Nanobody variants against a bacterial MarR family regulator

The target was a bacterial DNA-binding transcriptional regulator of the MarR family.

Target sequence: MKTNQNFSEISRAYSDTSMLMHEAIARKAGLSGTDHKYLGLIMKNGEMTAGKIAEVTGLTTGSVTGLIDRLEKKQLVRRKADKNDRRKVLIVPDEKKAMELLQPVFTELQKRTQELIHTFSQKELDAIMSYLLSATEIMKTLTNDLKK

Starting nanobody (VHH), numbered sequentially along the chain: QVQLVESGGGLVQPGGSLRLSCAASGFSFSSNRGGIMGWFRQAPGQGLEAVAAITLLGGATYYADSVKGRFTISRDNSKNTLYLQMNSLRAEDTAVYYCAAGSFDFFFPGGFTKYWGQGTLVTVSS

Here is the predicted structure of the unmutated complex.
């Protein structure tokens, strides 16, 4: 019983703290936490049409246009005509600008995370990773079920 | 399964050159649109340092100030291989060098990297 309560409290604290950290990172880049989140999705997926962005993010067309406008003003994305269909506009992330803004923060996080990982045995790390992978699948499944 | 295998490390004199290679399997550079790869290093008693990175879509590069002008990151998409050309080596470049692959993912701890190689030792000594 005490172990289950501690685990739940620790998991919530981890989740809340992760959210606050990413919000702080976004503010360093001059972004809202929401715009930082969607920039991350654009970066992860590479160049996309506004329609694909709407599909991936679940945002309305108007919201996607506003997001793109805000990111373009900060030089984090640009509009480009699609080579295969000139009527389509591709949203291209500025990878250099993003790397210059974010890599130092993520390099420090990687340094601290590596130091932390080094304090555990491989068996302990395997258990932690197994938990995180399984928890991620539970959350993905529930998210998908709630959309039905 | 993704694997990253480094090679090319060794002992070299100051002012010398080495070329590190990182052969990737389990994914393709040409189809990984949001991918980023890079080289990190860890000197004895020091923390991990980002050395250089390259994006797989646009080929944008980043270099640490300590290596800018001396090191060149590149990739060959047809060989699925990342390279680091290291010129004008100095004693302070002595470290274990790691190849890493990942993406810009603002919501995961560790940022750019998801996969790591086992590392290759570079020793620069007179």
């Amino acid at each position: 019983m005490k172990t289950n309560q501690n685990f739940s409290e620790i998991s919530r604290a981890y989740s809340d703290t992760s959210m606050l950290m990413h919000e702080a990172i976004a503010r360093k880049a001059g972004l809202s936490g929401t715009d930082h989140k969607y920039l991350g999705l654009i970066m992860k997926n590479g160049e996309m049409t506004a329609g694909k962005i709407a599909e991936v993010t679940g945002l309305t067309t108007g919201s996607v246009t506003g997001l793109i406008d805000r990111l373009e003003k900060k030089q984090l994305v640009r509009r480009k005509a699609d080579k295969n269909d000139r009527r389509k506009v591709l949203i291209v992330p500025d990878e250099k600008k993003a790397m210059e803004l974010l890599q130092p923060v993520f390099t420090e996080l990687q340094k601290r995370t590596q130091e932390l990982i080094h304090t555990f045995s491989q068996k302990e790390l395997d258990a932690i990773m197994s938990y995180l992978l399984s928890a991620t699948e539970i959350m993905k499944t529930l998210t998908n079920d709630l959309k039905k | 399964q993704v694997q990253l295998v480094e090679s090319g490390g060794g002992l070299v004199q100051p002012g010398g050159s080495l070329r590190l290679s990182c052969a990737a399997s389990g994914f393709s550079f040409s189809s990984n649109r949001g991918g980023i790869m890079g080289w990190f290093r860890q000197a004895p008693g020091q923390g991990l340092e980002a050395v250089a990175a390259i994006t797989l879509l646009g080929g944008a590069t980043y270099y640490a100030d300590s290596v800018k002008g001396r090191f060149t990151i590149s990739r060959d998409n047809s060989k699925n291989t990342l390279y680091l050309q290291m010129n004008s080596l100095r004693a302070e470049d002595t470290a274990v060098y790691y190849c890493a692959a990942g993406s810009f993912d603002f919501f995961f701890p560790g940022g750019f990297t998801k996969y790591w190689g086992q590392g290759t030792l570079v020793t620069v000594s007179s």

All structures and binding outcomes here were predicted by computer, and none was measured.

The first candidate carried G34E in CDR1 and was a poorer predicted binder than the starting design. Glutamate added bulk and negative charge where glycine had allowed a flexible backbone. Neither design could be placed reliably on the target, however, so no contacts explained the result. The starting design remained the parent.

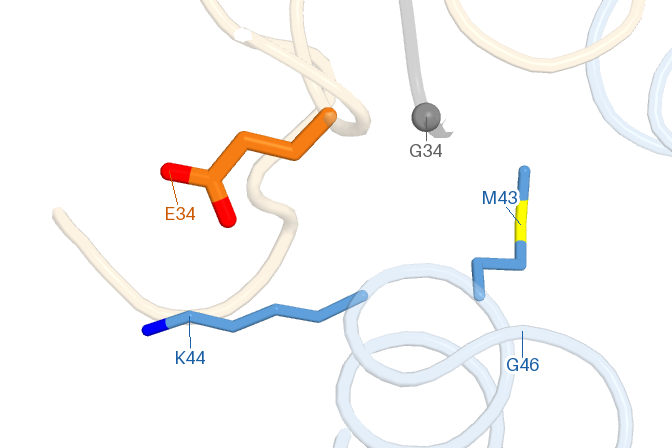
G34E near target M43, K44 and G46, with the old side chain in gray, the new one in orange and target residues in blue. The close-ups each come from a single predicted structure, whose polar contacts are dashed; the description keeps to bonds found in a majority of the models.

F106L, in the binder's CDR3, was predicted to be neutral. It exchanged an aromatic ring for a smaller hydrophobic side chain, and the binding mode was as uncertain afterward as before. The mutation was not kept.

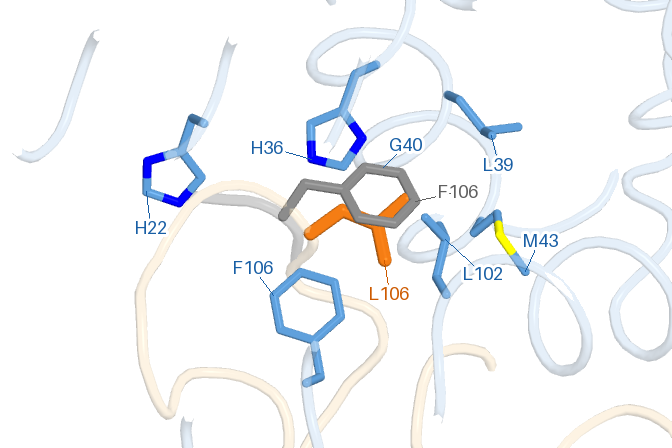
Binder mutation F106L with target H22, H36, L39, G40, M43, L102 and F106.

With F104W, also in CDR3, predicted affinity increased. The nanobody now took up a well-defined position, with W104 lying against target M43, A98 and L102. The broad indole ring probably covered this nonpolar patch on the target's helices more fully than phenylalanine could. This candidate became the parent.

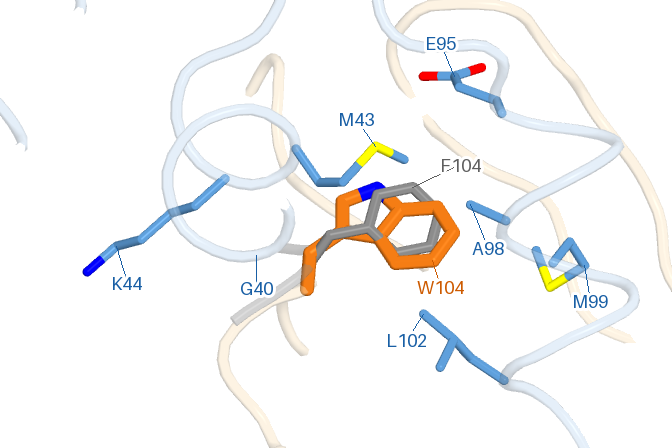
F104W among target M43, E95, A98, M99 and L102.

W104Q was predicted to be deleterious. Where tryptophan had rested on target M43, A98 and L102, glutamine left no dependable model of the complex. A flexible, polar amide was presumably a poor match for those hydrophobic side chains, and W104 stayed.

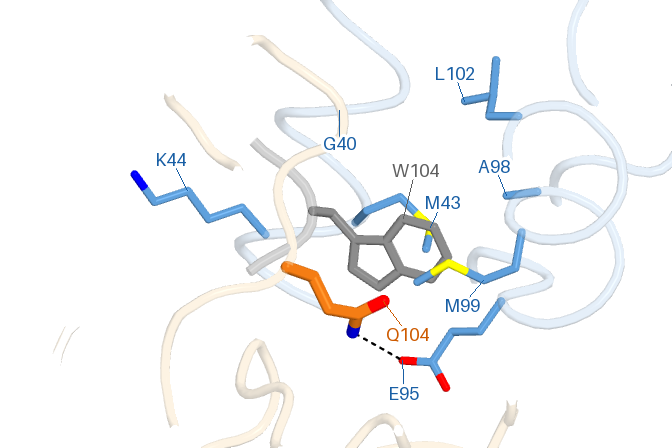
W104Q beside target M43, A98 and L102.

The next candidate, T55K in CDR2, was a far poorer predicted binder. In the parent, T55 sat against target E95 and hydrogen-bonded to it. Lysine might have been expected to pair with that glutamate, yet the nanobody could no longer be positioned with confidence. The site may have had room only for a short side chain. Threonine was retained.

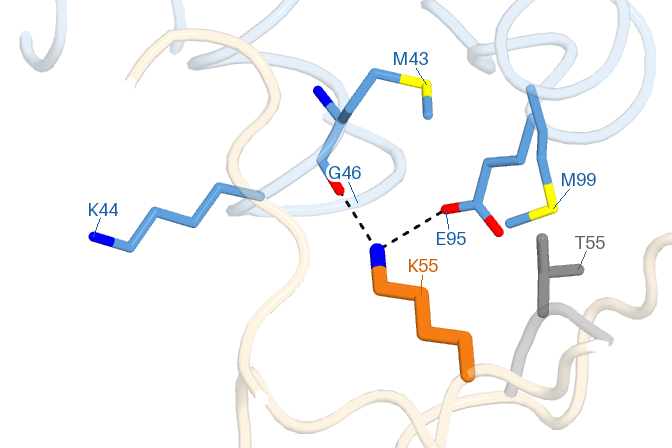
T55K with target M43, K44, G46, E95 and M99.

Predicted affinity decreased sharply with W104V, and the binding mode again became uncertain. Valine is hydrophobic, but was probably too short to span target M43, A98 and L102 as tryptophan had. This suggested that the position needed size as well as nonpolar character. The parent was unchanged.

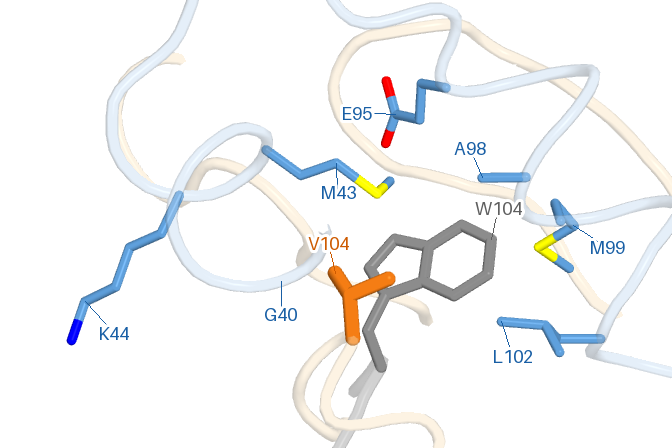
W104V facing target M43, A98, M99 and L102.

L57H, in CDR2, left predicted affinity about the same. Leucine had only grazed target G46 and E95, and histidine merely brushed E95. With little contact to lose and none of substance gained, the exchange appeared to matter little. Leucine stayed in the parent.

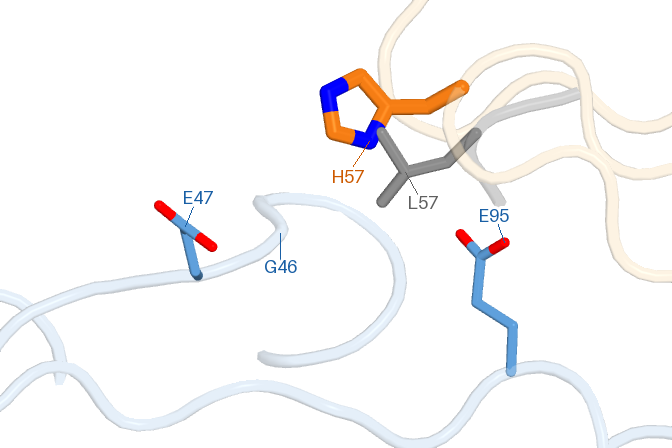
L57H near target G46, E47 and E95.

F108S, in CDR3, was predicted to be beneficial and was carried forward. Phenylalanine had made only glancing contact with target H22, and serine lay just within reach of target H22, F106 and L109. The clearer gains came elsewhere: the backbones of binder P109 and G110 formed hydrogen bonds to target T113 and Q110, respectively, and binder framework residue W116 settled against Q110. Removing a bulky, little-used ring may have let the loop approach the helix more closely.

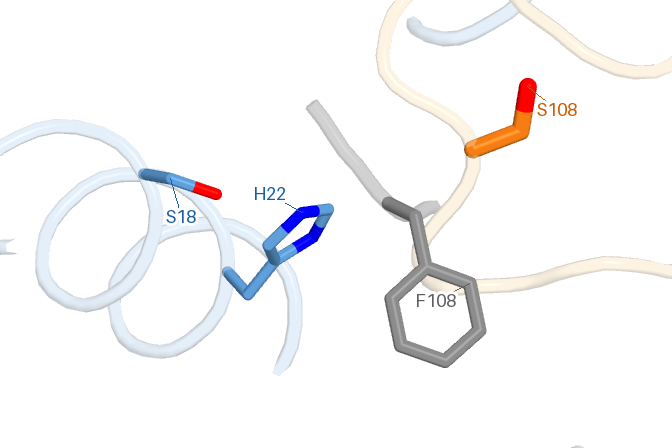
F108S with target S18 and H22.

F106L was then tried on this parent, and predicted affinity decreased. Binder F106 had nestled among target H36, L39, G40, M43 and L102. Leucine kept the backbone hydrogen bond to target H22 and picked up target F106, but gave up L39, M43 and L102. Binder W104 also lost contact with target E95. The ring seemed to fill this pocket better, and it was kept. The same mutation may have looked neutral earlier because there was no settled interface to disturb.

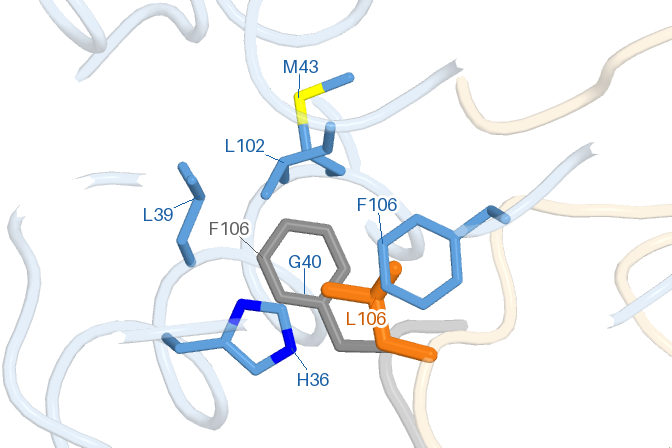
Binder mutation F106L amid target H36, L39, G40, M43, L102 and F106.

L57R gave a better predicted binder, which became the parent. Leucine had only skimmed target G46, E47 and E95. Arginine lay against G46 and E95, formed a salt bridge with E95 and hydrogen-bonded to the backbone of target M43 and K44. Its long reach and charged tip apparently suited polar groups that leucine could not engage and histidine had not.

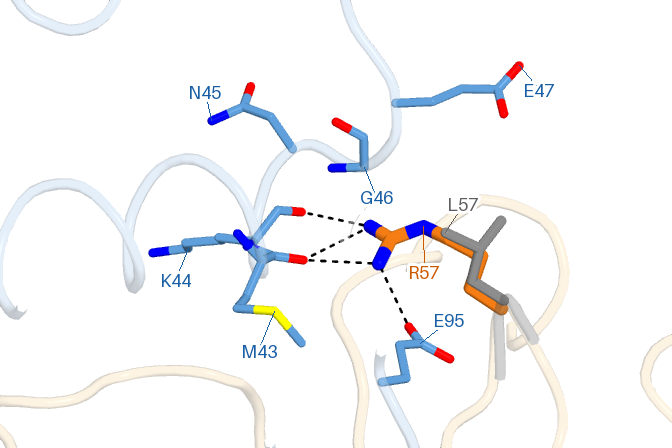
L57R alongside target M43, K44, G46 and E95.

The reversion W104F lowered predicted affinity. Phenylalanine held on to target M43 and M99 but no longer reached E95 or A98. A new contact between binder F106 and target F106 evidently did not compensate. The result again pointed to the value of the larger ring, and W104 remained.

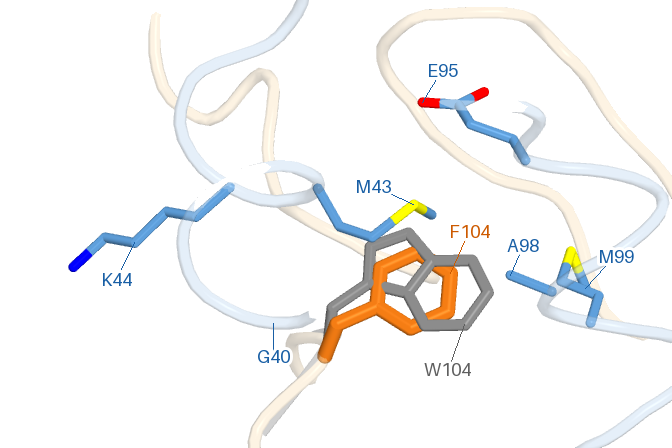
W104F with target M43, E95, A98 and M99.

F107Y, in CDR3, was predicted to be neutral. Both rings rested on target H22 and K37, and the tyrosine hydroxyl added a hydrogen bond to the backbone of target G33. That bond may only have repaid the cost of taking the hydroxyl out of water. The parent kept phenylalanine.

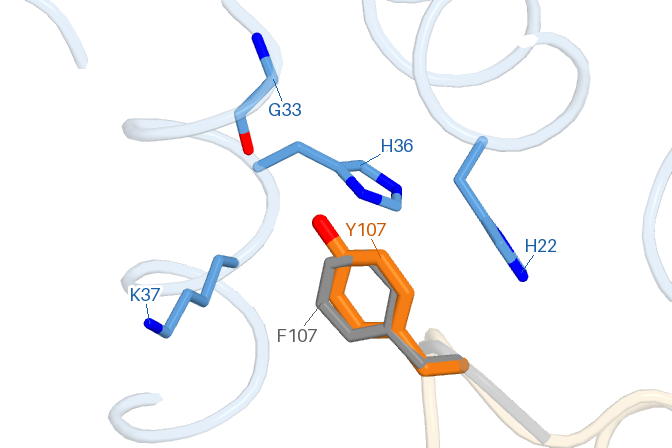
F107Y beside target H22, G33, H36 and K37.

Predicted affinity increased with T113Y in the binder's CDR3. Tyrosine gave up threonine's side-chain hydrogen bond to target Q110 and made one to target Q103, while preserving the packing and backbone bond with Q110. The backbones of binder F107 and F112 gained bonds to target H22 and Q110, respectively, although binder P109 lost its bond to target T113. The benefit could have come from the ring, its hydroxyl or the adjusted loop. This candidate became the parent.

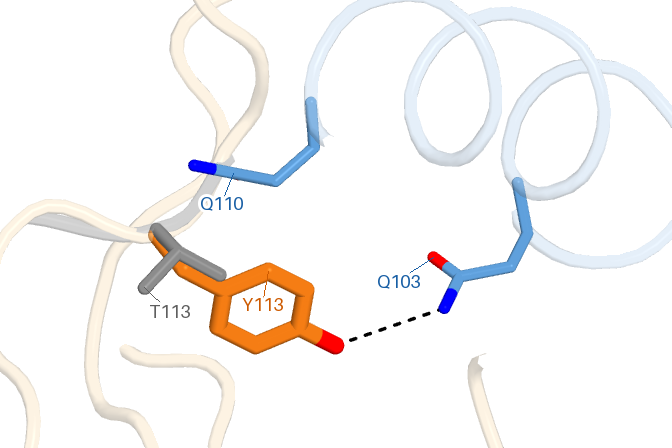
Binder mutation T113Y with target Q103 and Q110.

The next candidate combined R57L and G58Q in CDR2 with Y113F in CDR3. It was a better predicted binder and replaced the parent. L57 gave up arginine's salt bridge and hydrogen bonds, retaining contact with target G46. Q58 kept glycine's backbone bond to target E95, leaned against that residue and added hydrogen bonds to the backbone of target P93 and E95. F113 lost the bond to target Q103 but held its contacts with Q110.

Elsewhere, binder R33 bonded to the backbone of target N45, binder W104 bonded to E95, and target M99 gained contact with binder Y62 while losing it with T55. Glutamine may have made up for the departure of arginine, but the three mutations came together and none could be credited alone.

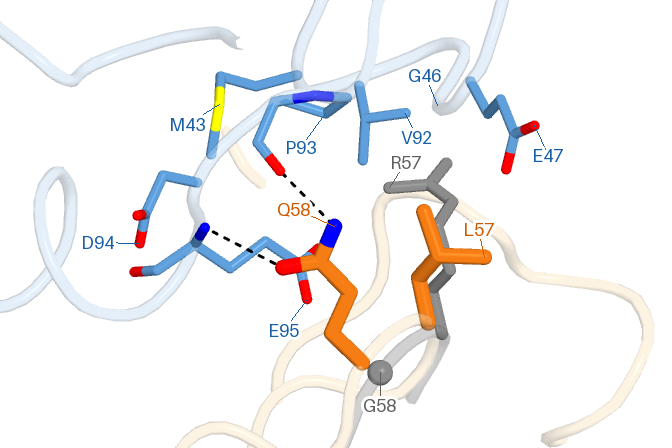
R57L and G58Q near target M43, G46, P93, D94 and E95.

F106Y in the binder was predicted to be deleterious. Tyrosine kept the backbone bond to target H22 but lay against H22, H36 and K37, leaving L39, G40, M43 and L102. Binder W104 lost its hold on target E95, and binder G110 lost its backbone bond to target T113. The largely nonpolar pocket probably accommodated the hydroxyl poorly, displacing the ring. The mutation was dropped.

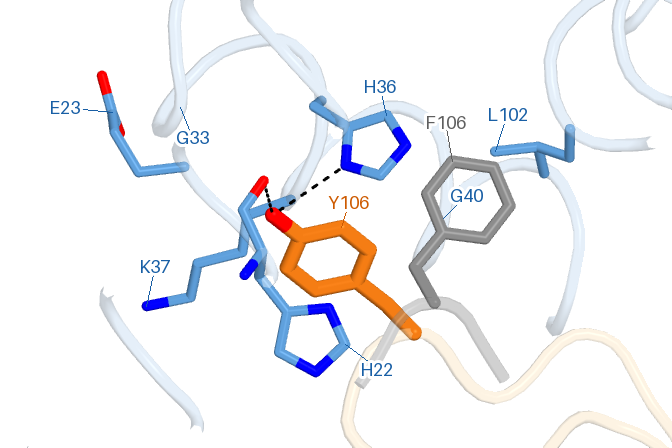
Binder mutation F106Y with target H22, H36, K37, G40 and L102.

R33F in CDR1, A53V in CDR2 and G111W in CDR3 together caused a large decrease in predicted affinity. F33 lacked arginine's hydrogen bond to the backbone of target N45, while position 53 stayed marginal to the interface. W111 gained packing against target M99 and Q103, as did binder P109 against target L109. However, binder G110 lost its backbone bonds to target Q110 and T113, and W104 lost its bond to target E95. Replacing glycine with tryptophan may have distorted CDR3, although the effects could not be separated. None of the three was kept.

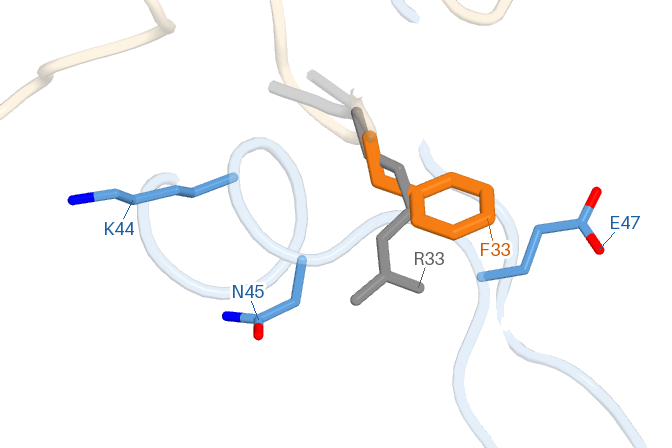
R33F near target K44, N45 and E47.

A candidate with R33G in CDR1, Q58E in CDR2 and S108A in CDR3 was a much poorer predicted binder, so the parent stood. G33 lost the bond to target N45. E58 still made hydrogen bonds, but brought a negative charge close to target D94 and E95, while A108 made the same faint contacts as serine. Binder G34 and L57 gained contacts with target M43 and E95, respectively, whereas binder A60, W104 and G110 lost theirs with target E95, A98 and T113. Charge repulsion and the missing arginine were plausible causes, though neither was tested alone.

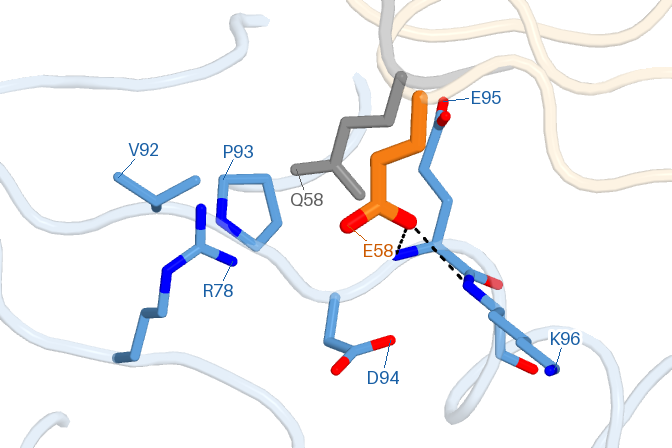
Q58E among target P93, D94, E95 and K96.

The best design overall was the candidate produced by R57L, G58Q and Y113F. It differed from the start by G58Q, F104W, F108S and T113F, and was a far better predicted binder with a confidently modelled interface.

Its sequence: QVQLVESGGGLVQPGGSLRLSCAASGFSFSSNRGGIMGWFRQAPGQGLEAVAAITLLQGATYYADSVKGRFTISRDNSKNTLYLQMNSLRAEDTAVYYCAAGSWDFFSPGGFFKYWGQGTLVTVSS

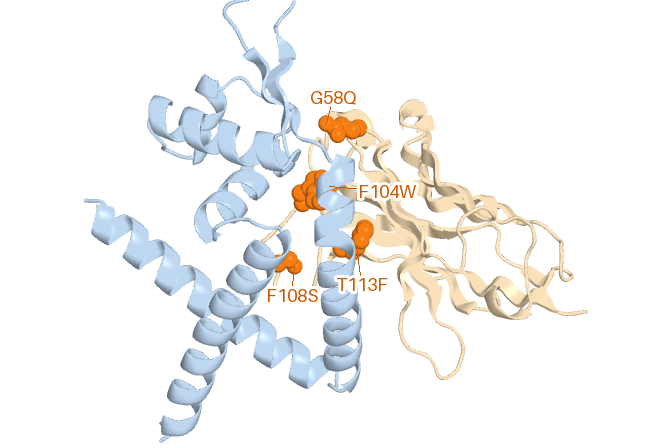
The whole final complex, with the target in pale blue, the binder in pale orange and side chains that differ from the start as orange spheres.

Against this target, the predictions favored an aromatic CDR3 laid across the helices. Binder position 104 did best with tryptophan, covering target M43, E95, A98 and M99, while phenylalanine, glutamine and valine all fell short. Binder position 106 favored phenylalanine in the pocket formed by target H36, L39, G40, M43 and L102, and position 107 accepted either phenylalanine or tyrosine. Serine was preferred to phenylalanine at 108. An aromatic residue suited binder position 113, where it joined W116 and the backbones of G110 and F112 in gripping target Q110.

Around target E95, the predictions favored hydrogen-bonding partners in CDR2: a short threonine at 55, with either arginine at 57 or, in the best combination, leucine at 57 and glutamine at 58. In CDR1, the best design used R33 and G34 to bond to the backbone of target N45 and K44. The predictions argued against shrinking W104, placing lysine at 55, and trimming or adding a hydroxyl to binder F106. Less certainly, since these mutations came in groups, they also argued against removing R33, adding bulk at binder G111 and putting an acidic residue at 58, next to target D94 and E95.